Designing a Minibinder Against the Acidic Face of a SWIM-Type Domain

The most distinctive residue at this site is a threonine set between two cysteines, in a loop beside a strongly acidic sheet. The target is a SWIM-type domain-containing protein from an unclassified member of the Bacteroidota; SWIM domains typically use cysteines and histidines to hold zinc. Nobody has measured binding here: the structures and the outcomes alike are computed by a structure prediction model, and whether any of these designs really binds is unknown.

Target sequence: MSNARPNLTEAAIRERTAGGSFERGERYFENDAVQHVTVHPDDDELEAQVQGSETLPYTVTVAYTDDGSVEEAECTCPYHAGSWCKHIVAALLAHLRDARQQETSRLASLLDGMDRDQLASLVKRLAARDPRVVEWLEEERGA

Starting binder, 72 residues: NDYEEDISPDALRAFFRQNRHLLPGFNARIVNFLFRRFIRRLRKRFRKRGLEFTDEIYDKARRRFEAVAAEQ

A model of the two together, with the target as the first chain:
């Protein structure tokens, strides 16, 4: 199961880059340079192949801490400036979008078949568990 | 005690087989990365088993890793 780590965000990725590497990684991701992303949950690791300028793709590996932040990221490309290269950025963005799509699909499945009264009851129960639900609903309705 | 199988030559050879896709152009940087991956995974197994990961174990693992890496 491919899930986003709670502490992995686009902002966190950008903080680990320098010089325009984040924007270049975005372009790589948008141009489908990231091949299959493999998640190894028992090892808290992620691995991806990213097509660069060479015949063989570069391999990106990421290891996470127990709390979900990135402990280490490596790439087989020649870039070794102490900050993350565009290939690491692209792989992590691909993972984030896959995880978001999976959570959206999971949510849709959980809600499937519920009528209006069932959905209202669910929202009230969620709001009882976390009062931020009311704040979020106010924000959405104010849009 | 129970860790000897985790750092046996056969376990290390299996580790290299599992990571053979990283070996084209086999060079010092890739070998160092693989060592860090091996040690990271080993530390996690020790933690899950409640075993202390000592400098002696690290040094033994490093020496055995280097020996198996030379076979590649």
């Amino acid at each position: 199961m491919s899930n986003a780590r709670p502490n992995l965000t686009e902002a966190a990725i950008r903080e680990r880059t320098a010089g325009g590497s984040f924007e270049r990684g975005e372009r790589y991701f948008e141009n489908d340079a990231v091949q299959h992303v493999t998640v190894h949950p028992d090892d808290d690791e992620l691995e991806a192949q990213v097509q660069g300028s060479e015949t063989l793709p570069y391999t990106v590996t990421v290891a996470y801490t127990d709390d979900g932040s990135v402990e280490e990221a490596e790439c087989t490309c020649p870039y070794h400036a102490g900050s993350w290269c565009k290939h690491i950025v692209a792989a992590l963005l691909a993972h984030l979008r896959d995880a978001r799509q999976q959570e959206t699909s999971r949510l849709a499945s959980l809600l499937d078949g519920m009528d209006r009264d069932q959905l209202a009851s669910l929202v009230k129960r969620l709001a009882a568990r976390d009062p931020r639900v009311v704040e979020w609903l106010e924000e959405e309705r104010g849009a | 005690n129970d860790y000897e199988e985790d750092i046996s030559p056969d376990a290390l050879r299996a580790f290299f087989r599992q990571n053979r896709h990283l070996l084209p152009g086999f060079n010092a940087r890739i070998v160092n990365f693989l060592f860090r991956r091996f040690i990271r995974r080993l530390r996690k197994r020790f933690r899950k088993r409640g075993l202390e990961f000592t400098d002696e174990i690290y040094d033994k693992a490093r020496r055995r890793f280097e020996a198996v890496a030379a076979e590649q």

That threonine is the target's Thr76, between Cys75 and Cys77. Around it lie Asp43, Asp44, Glu45, Glu47, Glu71, Glu72 and Glu74, a dense patch of negative charge. The binder answers mainly with its third helix, which lays a row of arginines over the acids and places Ile30 against Thr76 and Phe33 against Thr61 and Glu74. His21 and Leu22, on the second helix, reach Glu47 and Thr59. Each trial below is compared with the working design, the best version so far.

1. Would the Lys48Arg variant be expected to keep, gain or lose binding to the target? Lys48 sits late in the binder's third helix and makes no steady contact with the target. The prediction is that binding is kept, at about the same level, so the working design stays as it was. Arg48 does gain a modelled hydrogen bond to the backbone of the target's Asp42. The positive charge is the same in both, which may be why so little changes.

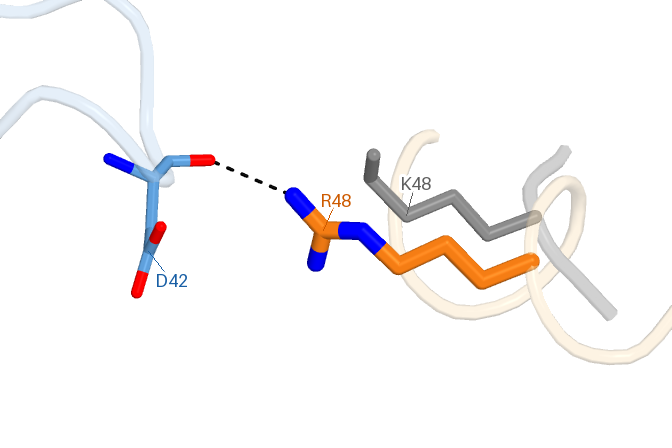
Lys48Arg beside the target's Asp42, with the old side chain in gray, the new one in orange and the target in blue. Throughout, dashed lines are the polar contacts of just the one model drawn; a bond that most other predictions lack is treated as absent in the text.

2. Could someone order Lys44His without worrying about losing binding? Lys44, on the third helix, hydrogen-bonds to the backbone of Asp43 and forms a salt bridge with Asp44. Yes: binding is predicted to improve by a large margin, and His44 joins the working design. The histidine packs against Asp43 and Asp44 instead. Elsewhere, His21 now hydrogen-bonds to Thr59, Leu22 reaches Thr76 and Phe33 reaches Thr59, while Arg29 and Arg40 lose some backbone hydrogen bonds. With gains and losses mixed, the contacts don't settle the reason.

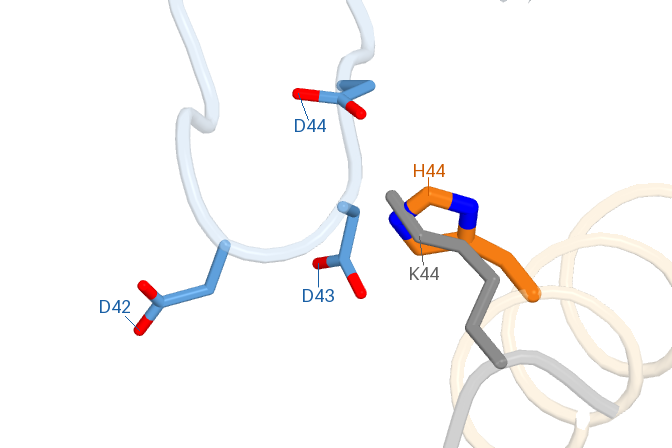
Lys44His beside the target's Asp42, Asp43 and Asp44.

3. What does Arg41Phe do to the binding strength of this binder? Arg41 packs against Asp43 and forms salt bridges with Asp43 and Glu45. Predicted binding strength falls steeply, and the working design keeps its arginine. The model gives no reliable placement for Phe41, so its contacts can't be read. A likely reason is that phenylalanine has no charge to offer two acids.

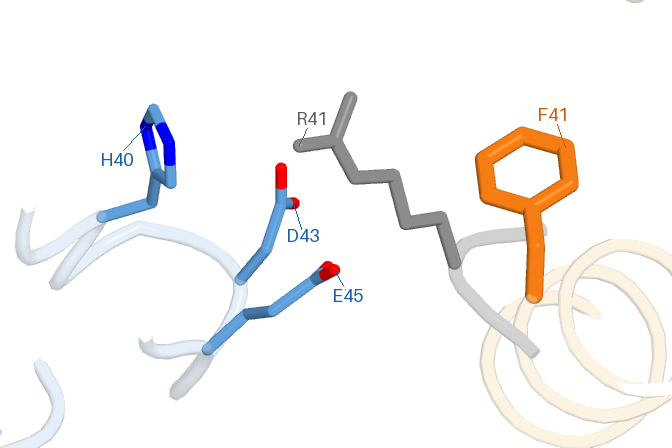
Arg41Phe near the target's His40, Asp43 and Glu45.

4. Should Arg41Tyr go into the affinity-maturation round? The same arginine is at stake, with its salt bridges to Asp43 and Glu45, but tyrosine brings a polar hydroxyl along with its ring. No: it is predicted to undermine binding badly, and Arg41 stays. Again the model can't place the new side chain with confidence. The hydroxyl apparently doesn't make up for the missing positive charge.

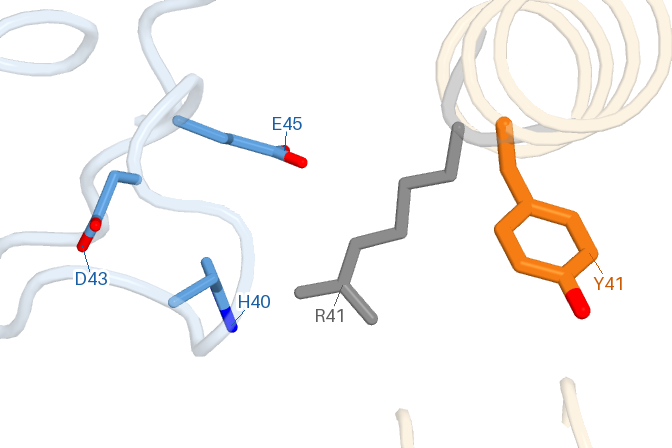
Arg41Tyr near the target's His40, Asp43 and Glu45.

5. Is the Arg37Lys variant a weaker or stronger partner for the target? Arg37 sits mid-helix, bridging to both Glu45 and Glu47 and packing on Thr61. Much weaker, the model predicts, so the replacement is dropped. Lys37 keeps the packing and the salt bridge to Glu47 but loses the one to Glu45. Charge alone seems not to be enough here; arginine's larger charged group may be needed to serve both acids.

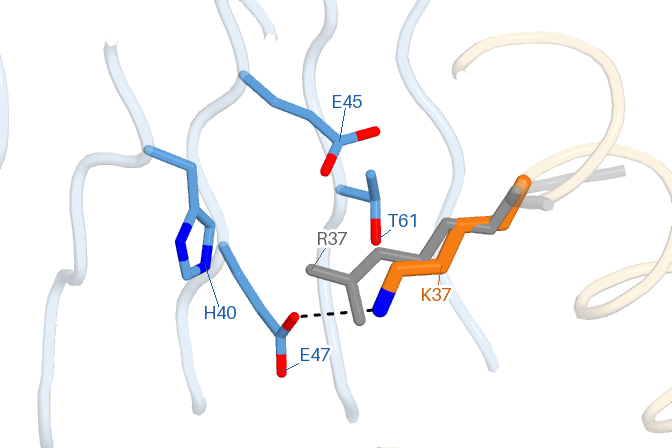
Arg37Lys beside the target's Glu45, Glu47 and Thr61, with His40 nearby.

6. Is Arg40Lys deleterious to binding of the target? Arg40 hydrogen-bonds to the backbone of Asp43, forms a salt bridge with Glu45 and packs on Ala63 and Glu72. Yes, it is predicted to be plainly deleterious, and the working design is unchanged. Lys40 still packs on Glu72 and picks up a hydrogen bond to Thr61, but the links to Asp43, Glu45 and Ala63 are gone. The smaller charged group probably can't cover as many partners.

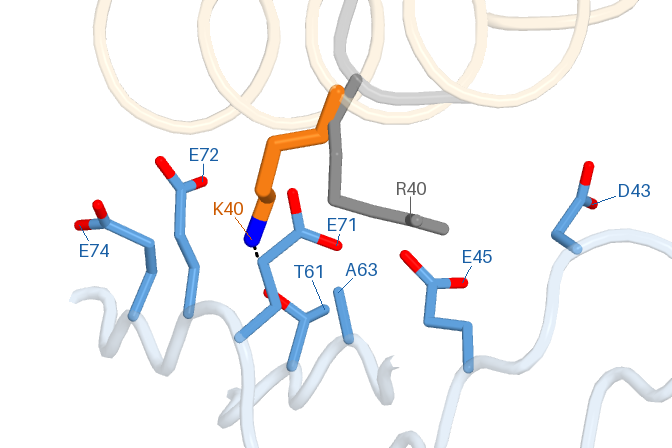
Arg40Lys among the target's Asp43, Glu45, Thr61, Ala63 and Glu72.

7. Is the Arg29Val variant likely to keep, gain or lose binding? Arg29, near the start of the third helix, hydrogen-bonds to the backbone of Thr76 and packs on Pro78. It is predicted to lose a great deal, and Arg29 stays. Val29 makes only fleeting contact with Thr76. Leu22 also lets go of Thr76 and Phe33 of Cys75, though His21 gains a hydrogen bond to the target's Glu47. Valine is short and nonpolar, so it can't replace the arginine's hydrogen bond.

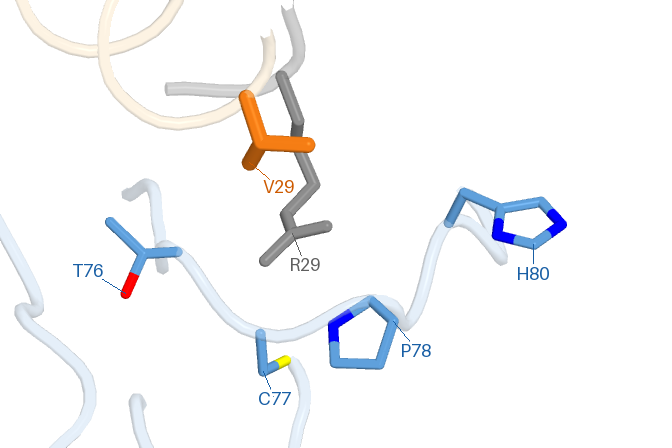
Arg29Val at the target's Thr76, Cys77 and Pro78.

8. Can Arg37Gln be ordered without fear of losing binding? Glutamine is polar but uncharged, and it would replace the arginine that bridges Glu45 and Glu47 and packs on Thr61. No: binding is predicted to drop sharply, so Arg37 remains. Gln37 keeps only the packing on Thr61, and Arg40 loses its hydrogen bond to the backbone of Asp43. The missing charge is the likely cause.

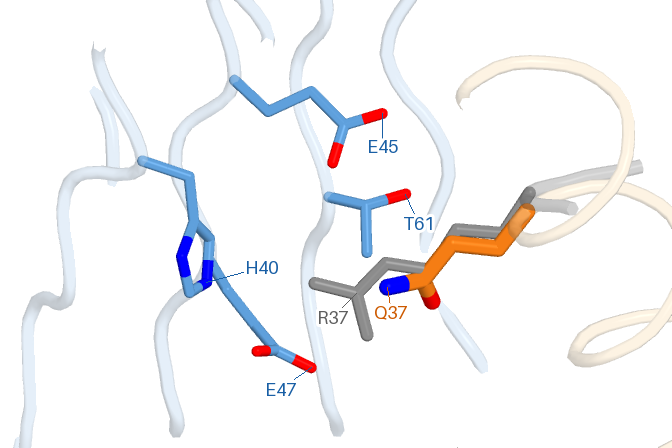
Arg37Gln beside the target's Glu45, Glu47 and Thr61.

9. How does Arg29Leu affect the strength of this binder? Leucine is longer than the valine tried earlier, and it too would replace the hydrogen bond to the Thr76 backbone and the packing on Pro78. Predicted binding strength goes down clearly, if less severely than with valine, and the working design stands. Leu29 has no steady contact with the target. Losing the polar group fits both results, but the contacts don't explain why leucine fares better than valine.

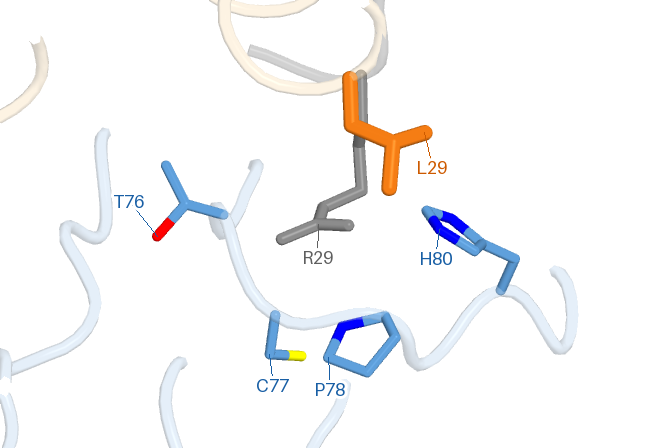
Arg29Leu at the target's Thr76, Cys77 and Pro78.

10. Does Arg37Glu belong in an affinity-maturation round? It swaps positive for negative charge at the residue facing Glu45 and Glu47. No: the prediction is a heavy loss of binding, and Arg37 is kept. The new side chain has no trustworthy placement. Repulsion between like charges is the natural suspicion.

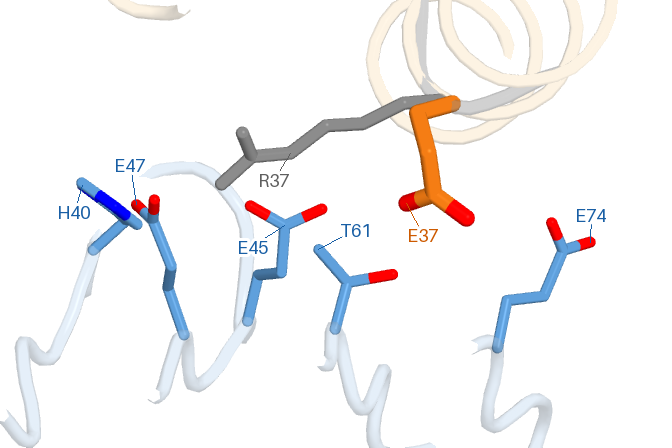
Arg37Glu, laid onto the earlier design's pose, near the target's Glu45, Glu47 and Thr61.

11. Is the binder with Ile30Thr a weaker or stronger partner? Ile30 packs on the target's Thr76, one of the few greasy contacts in a highly charged interface. Far weaker, by prediction, so isoleucine stays. Thr30 makes no steady contact, and Phe33 loses its packing on Cys75, while Arg29 gains a hydrogen bond to His80. Threonine is smaller and more polar, so it probably fills this spot less well.

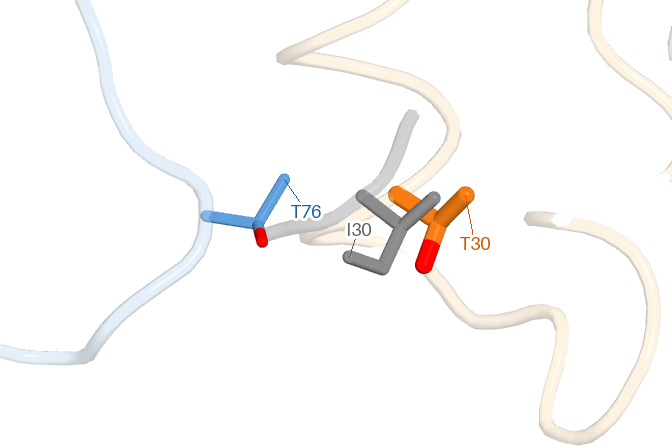
Ile30Thr facing the target's Thr76.

12. Is Arg36Thr harmful to binding of the target? Arg36 packs on Glu74 and forms a salt bridge with it. Yes, it is predicted to be severely harmful, and the working design holds on to Arg36. The model can't settle on a position for Thr36. Threonine is short and uncharged, which leaves Glu74 without its partner.

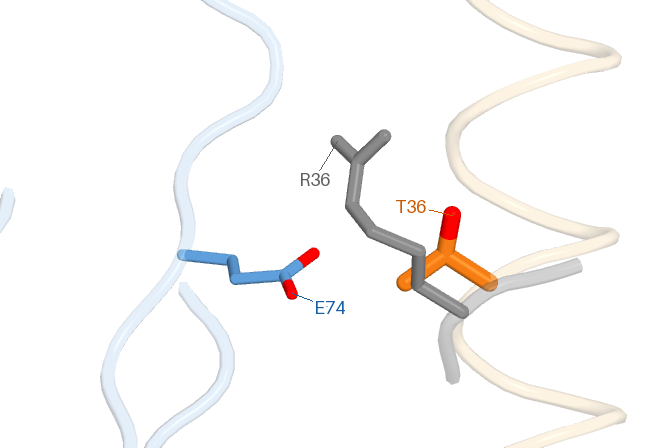
Arg36Thr beside the target's Glu74.

13. Would Arg36Lys keep, gain or lose binding? This replacement preserves the positive charge opposite Glu74 but changes the group that carries it. Binding is predicted to hold at about the same level; with no gain to bank, the working design keeps arginine. Lys36 only grazes Glu72 and Glu74, with no firm salt bridge. Positive charge near these acids may be what counts at this position.

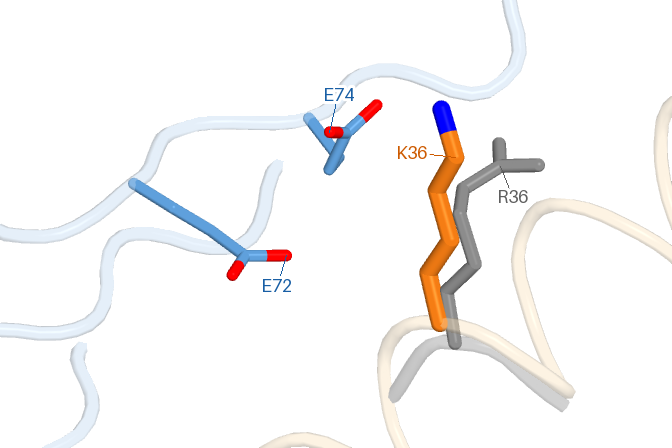
Arg36Lys beside the target's Glu72 and Glu74.

14. Is it safe to order Arg40Leu? Leucine would take over from the arginine that reaches Asp43, Glu45, Ala63 and Glu72. No: predicted binding falls heavily, further than with lysine, and Arg40 remains. Leu40 retains only the packing on Glu72. Without charge or polarity, it can't replace the salt bridge or the hydrogen bond.

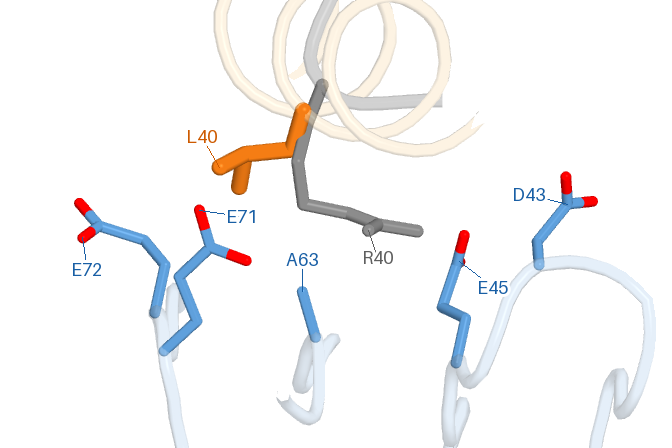
Arg40Leu among the target's Asp43, Glu45, Ala63 and Glu72.

15. What is the impact of Phe26Leu on binding strength? Phe26 lies in the loop before the third helix and has no steady contact with the target. Predicted binding strength rises plainly, and Leu26 enters the working design. The leucine doesn't touch the target either, and Arg36 even loses its packing on Glu74 while keeping the salt bridge. The contacts don't explain the gain.

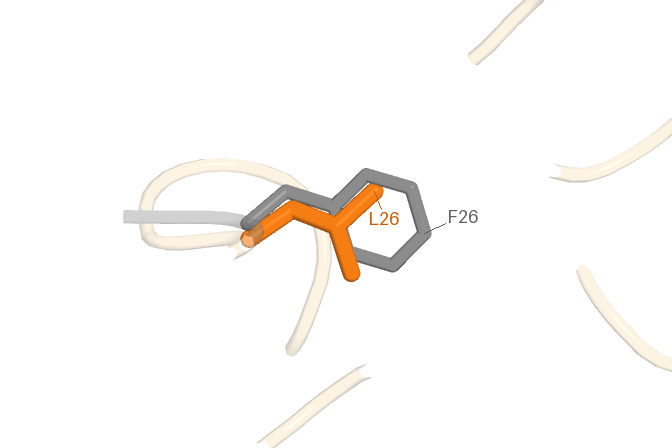
Phe26Leu in the binder's loop, with no target residue close enough to be drawn.

16. Should Phe46Leu be taken into affinity maturation? Phe46 is on the third helix but makes no steady contact with the target. It is optional: predicted binding is about the same, and the working design keeps phenylalanine. Leu46 makes no contact itself. Nearby, Arg43 gains a salt bridge with Glu72 as Arg47 loses one with Glu71, a trade that may roughly cancel out.

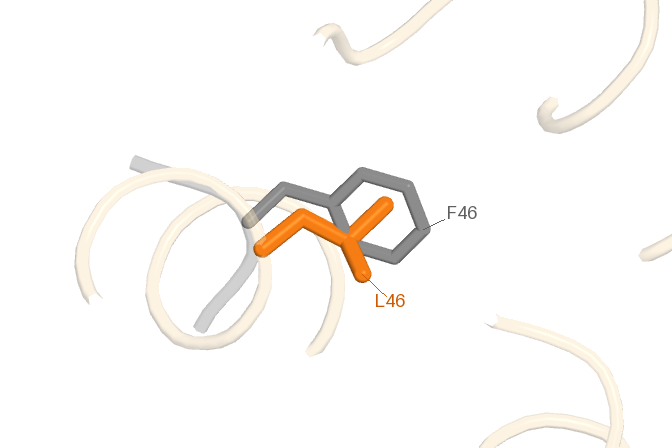
Phe46Leu on the binder's third helix, with no target residue close enough to be drawn.

17. Does Asp59Asn make a weaker or a stronger partner? Asp59 is on the fourth helix, without steady contact with the target, and asparagine removes its negative charge. Apparently neither: binding is predicted to be about the same, and Asp59 stays. Asn59 makes no contact either, which fits the small effect.

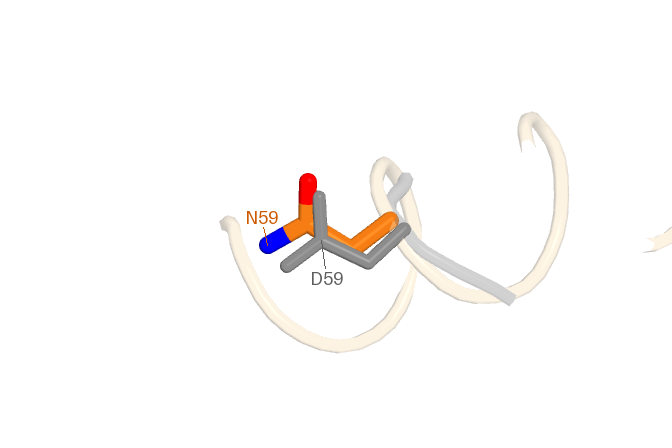
Asp59Asn on the binder's fourth helix, with no target residue close enough to be drawn.

18. Is Arg47Glu deleterious? The binder's Arg47 forms a salt bridge with the target's Glu71, and this replacement reverses its charge. Yes, strongly so by prediction, and Arg47 is retained. The binder's new Glu47 has no steady contact. His21 switches its hydrogen bond from Thr59 to the target's own Glu47, Leu22 leaves Thr76 and Arg37 leaves Thr61. Negative charge facing an acidic surface is the likely problem.

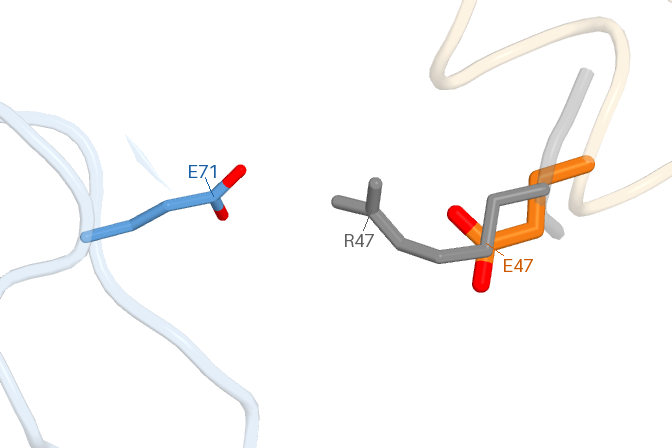
Arg47Glu beside the target's Glu71.

The best design overall carries Lys44His and Phe26Leu, and it is predicted to be a far better binder than the start.

Final binder: NDYEEDISPDALRAFFRQNRHLLPGLNARIVNFLFRRFIRRLRHRFRKRGLEFTDEIYDKARRRFEAVAAEQ

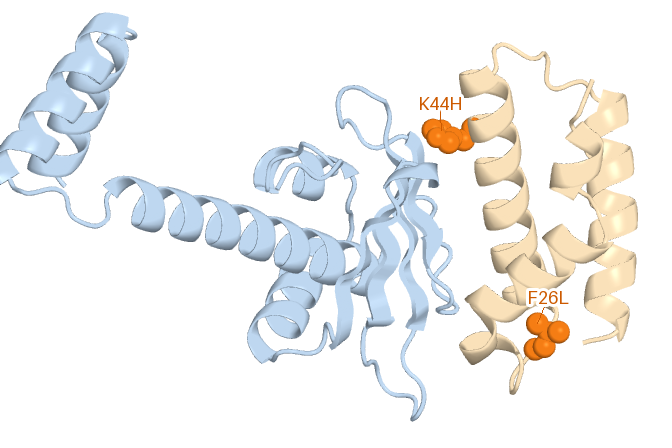
The whole final complex, with the target in pale blue, the binder in pale orange and the side chains that differ from the start as orange spheres.

What does this target want from a binder? The predictions favor a helix lined with positive charge, but not the same charge everywhere. Positions 37 and 40 call for arginine itself: lysine costs binding at both, and uncharged side chains cost a great deal. Position 36 seems to accept arginine or lysine, but not threonine. Position 41 suffers when its arginine becomes an aromatic residue; lysine is untested there. Position 47 should not turn negative, though neutral residues remain untried.

Around Thr76, the predictions favor arginine at position 29, where valine and leucine both fall short, and a greasy isoleucine at position 30 rather than threonine. Position 44 is the exception to the rule of charge, since histidine is predicted to do much better than lysine against Asp43 and Asp44. Position 48 takes lysine or arginine about equally.

Away from the contacts, Leu26 is favored for reasons the model's contacts don't reveal, while the changes tried at 46 and 59 matter little. Above all, avoid putting negative charge opposite the acids, and avoid trading the key arginines for neutral side chains.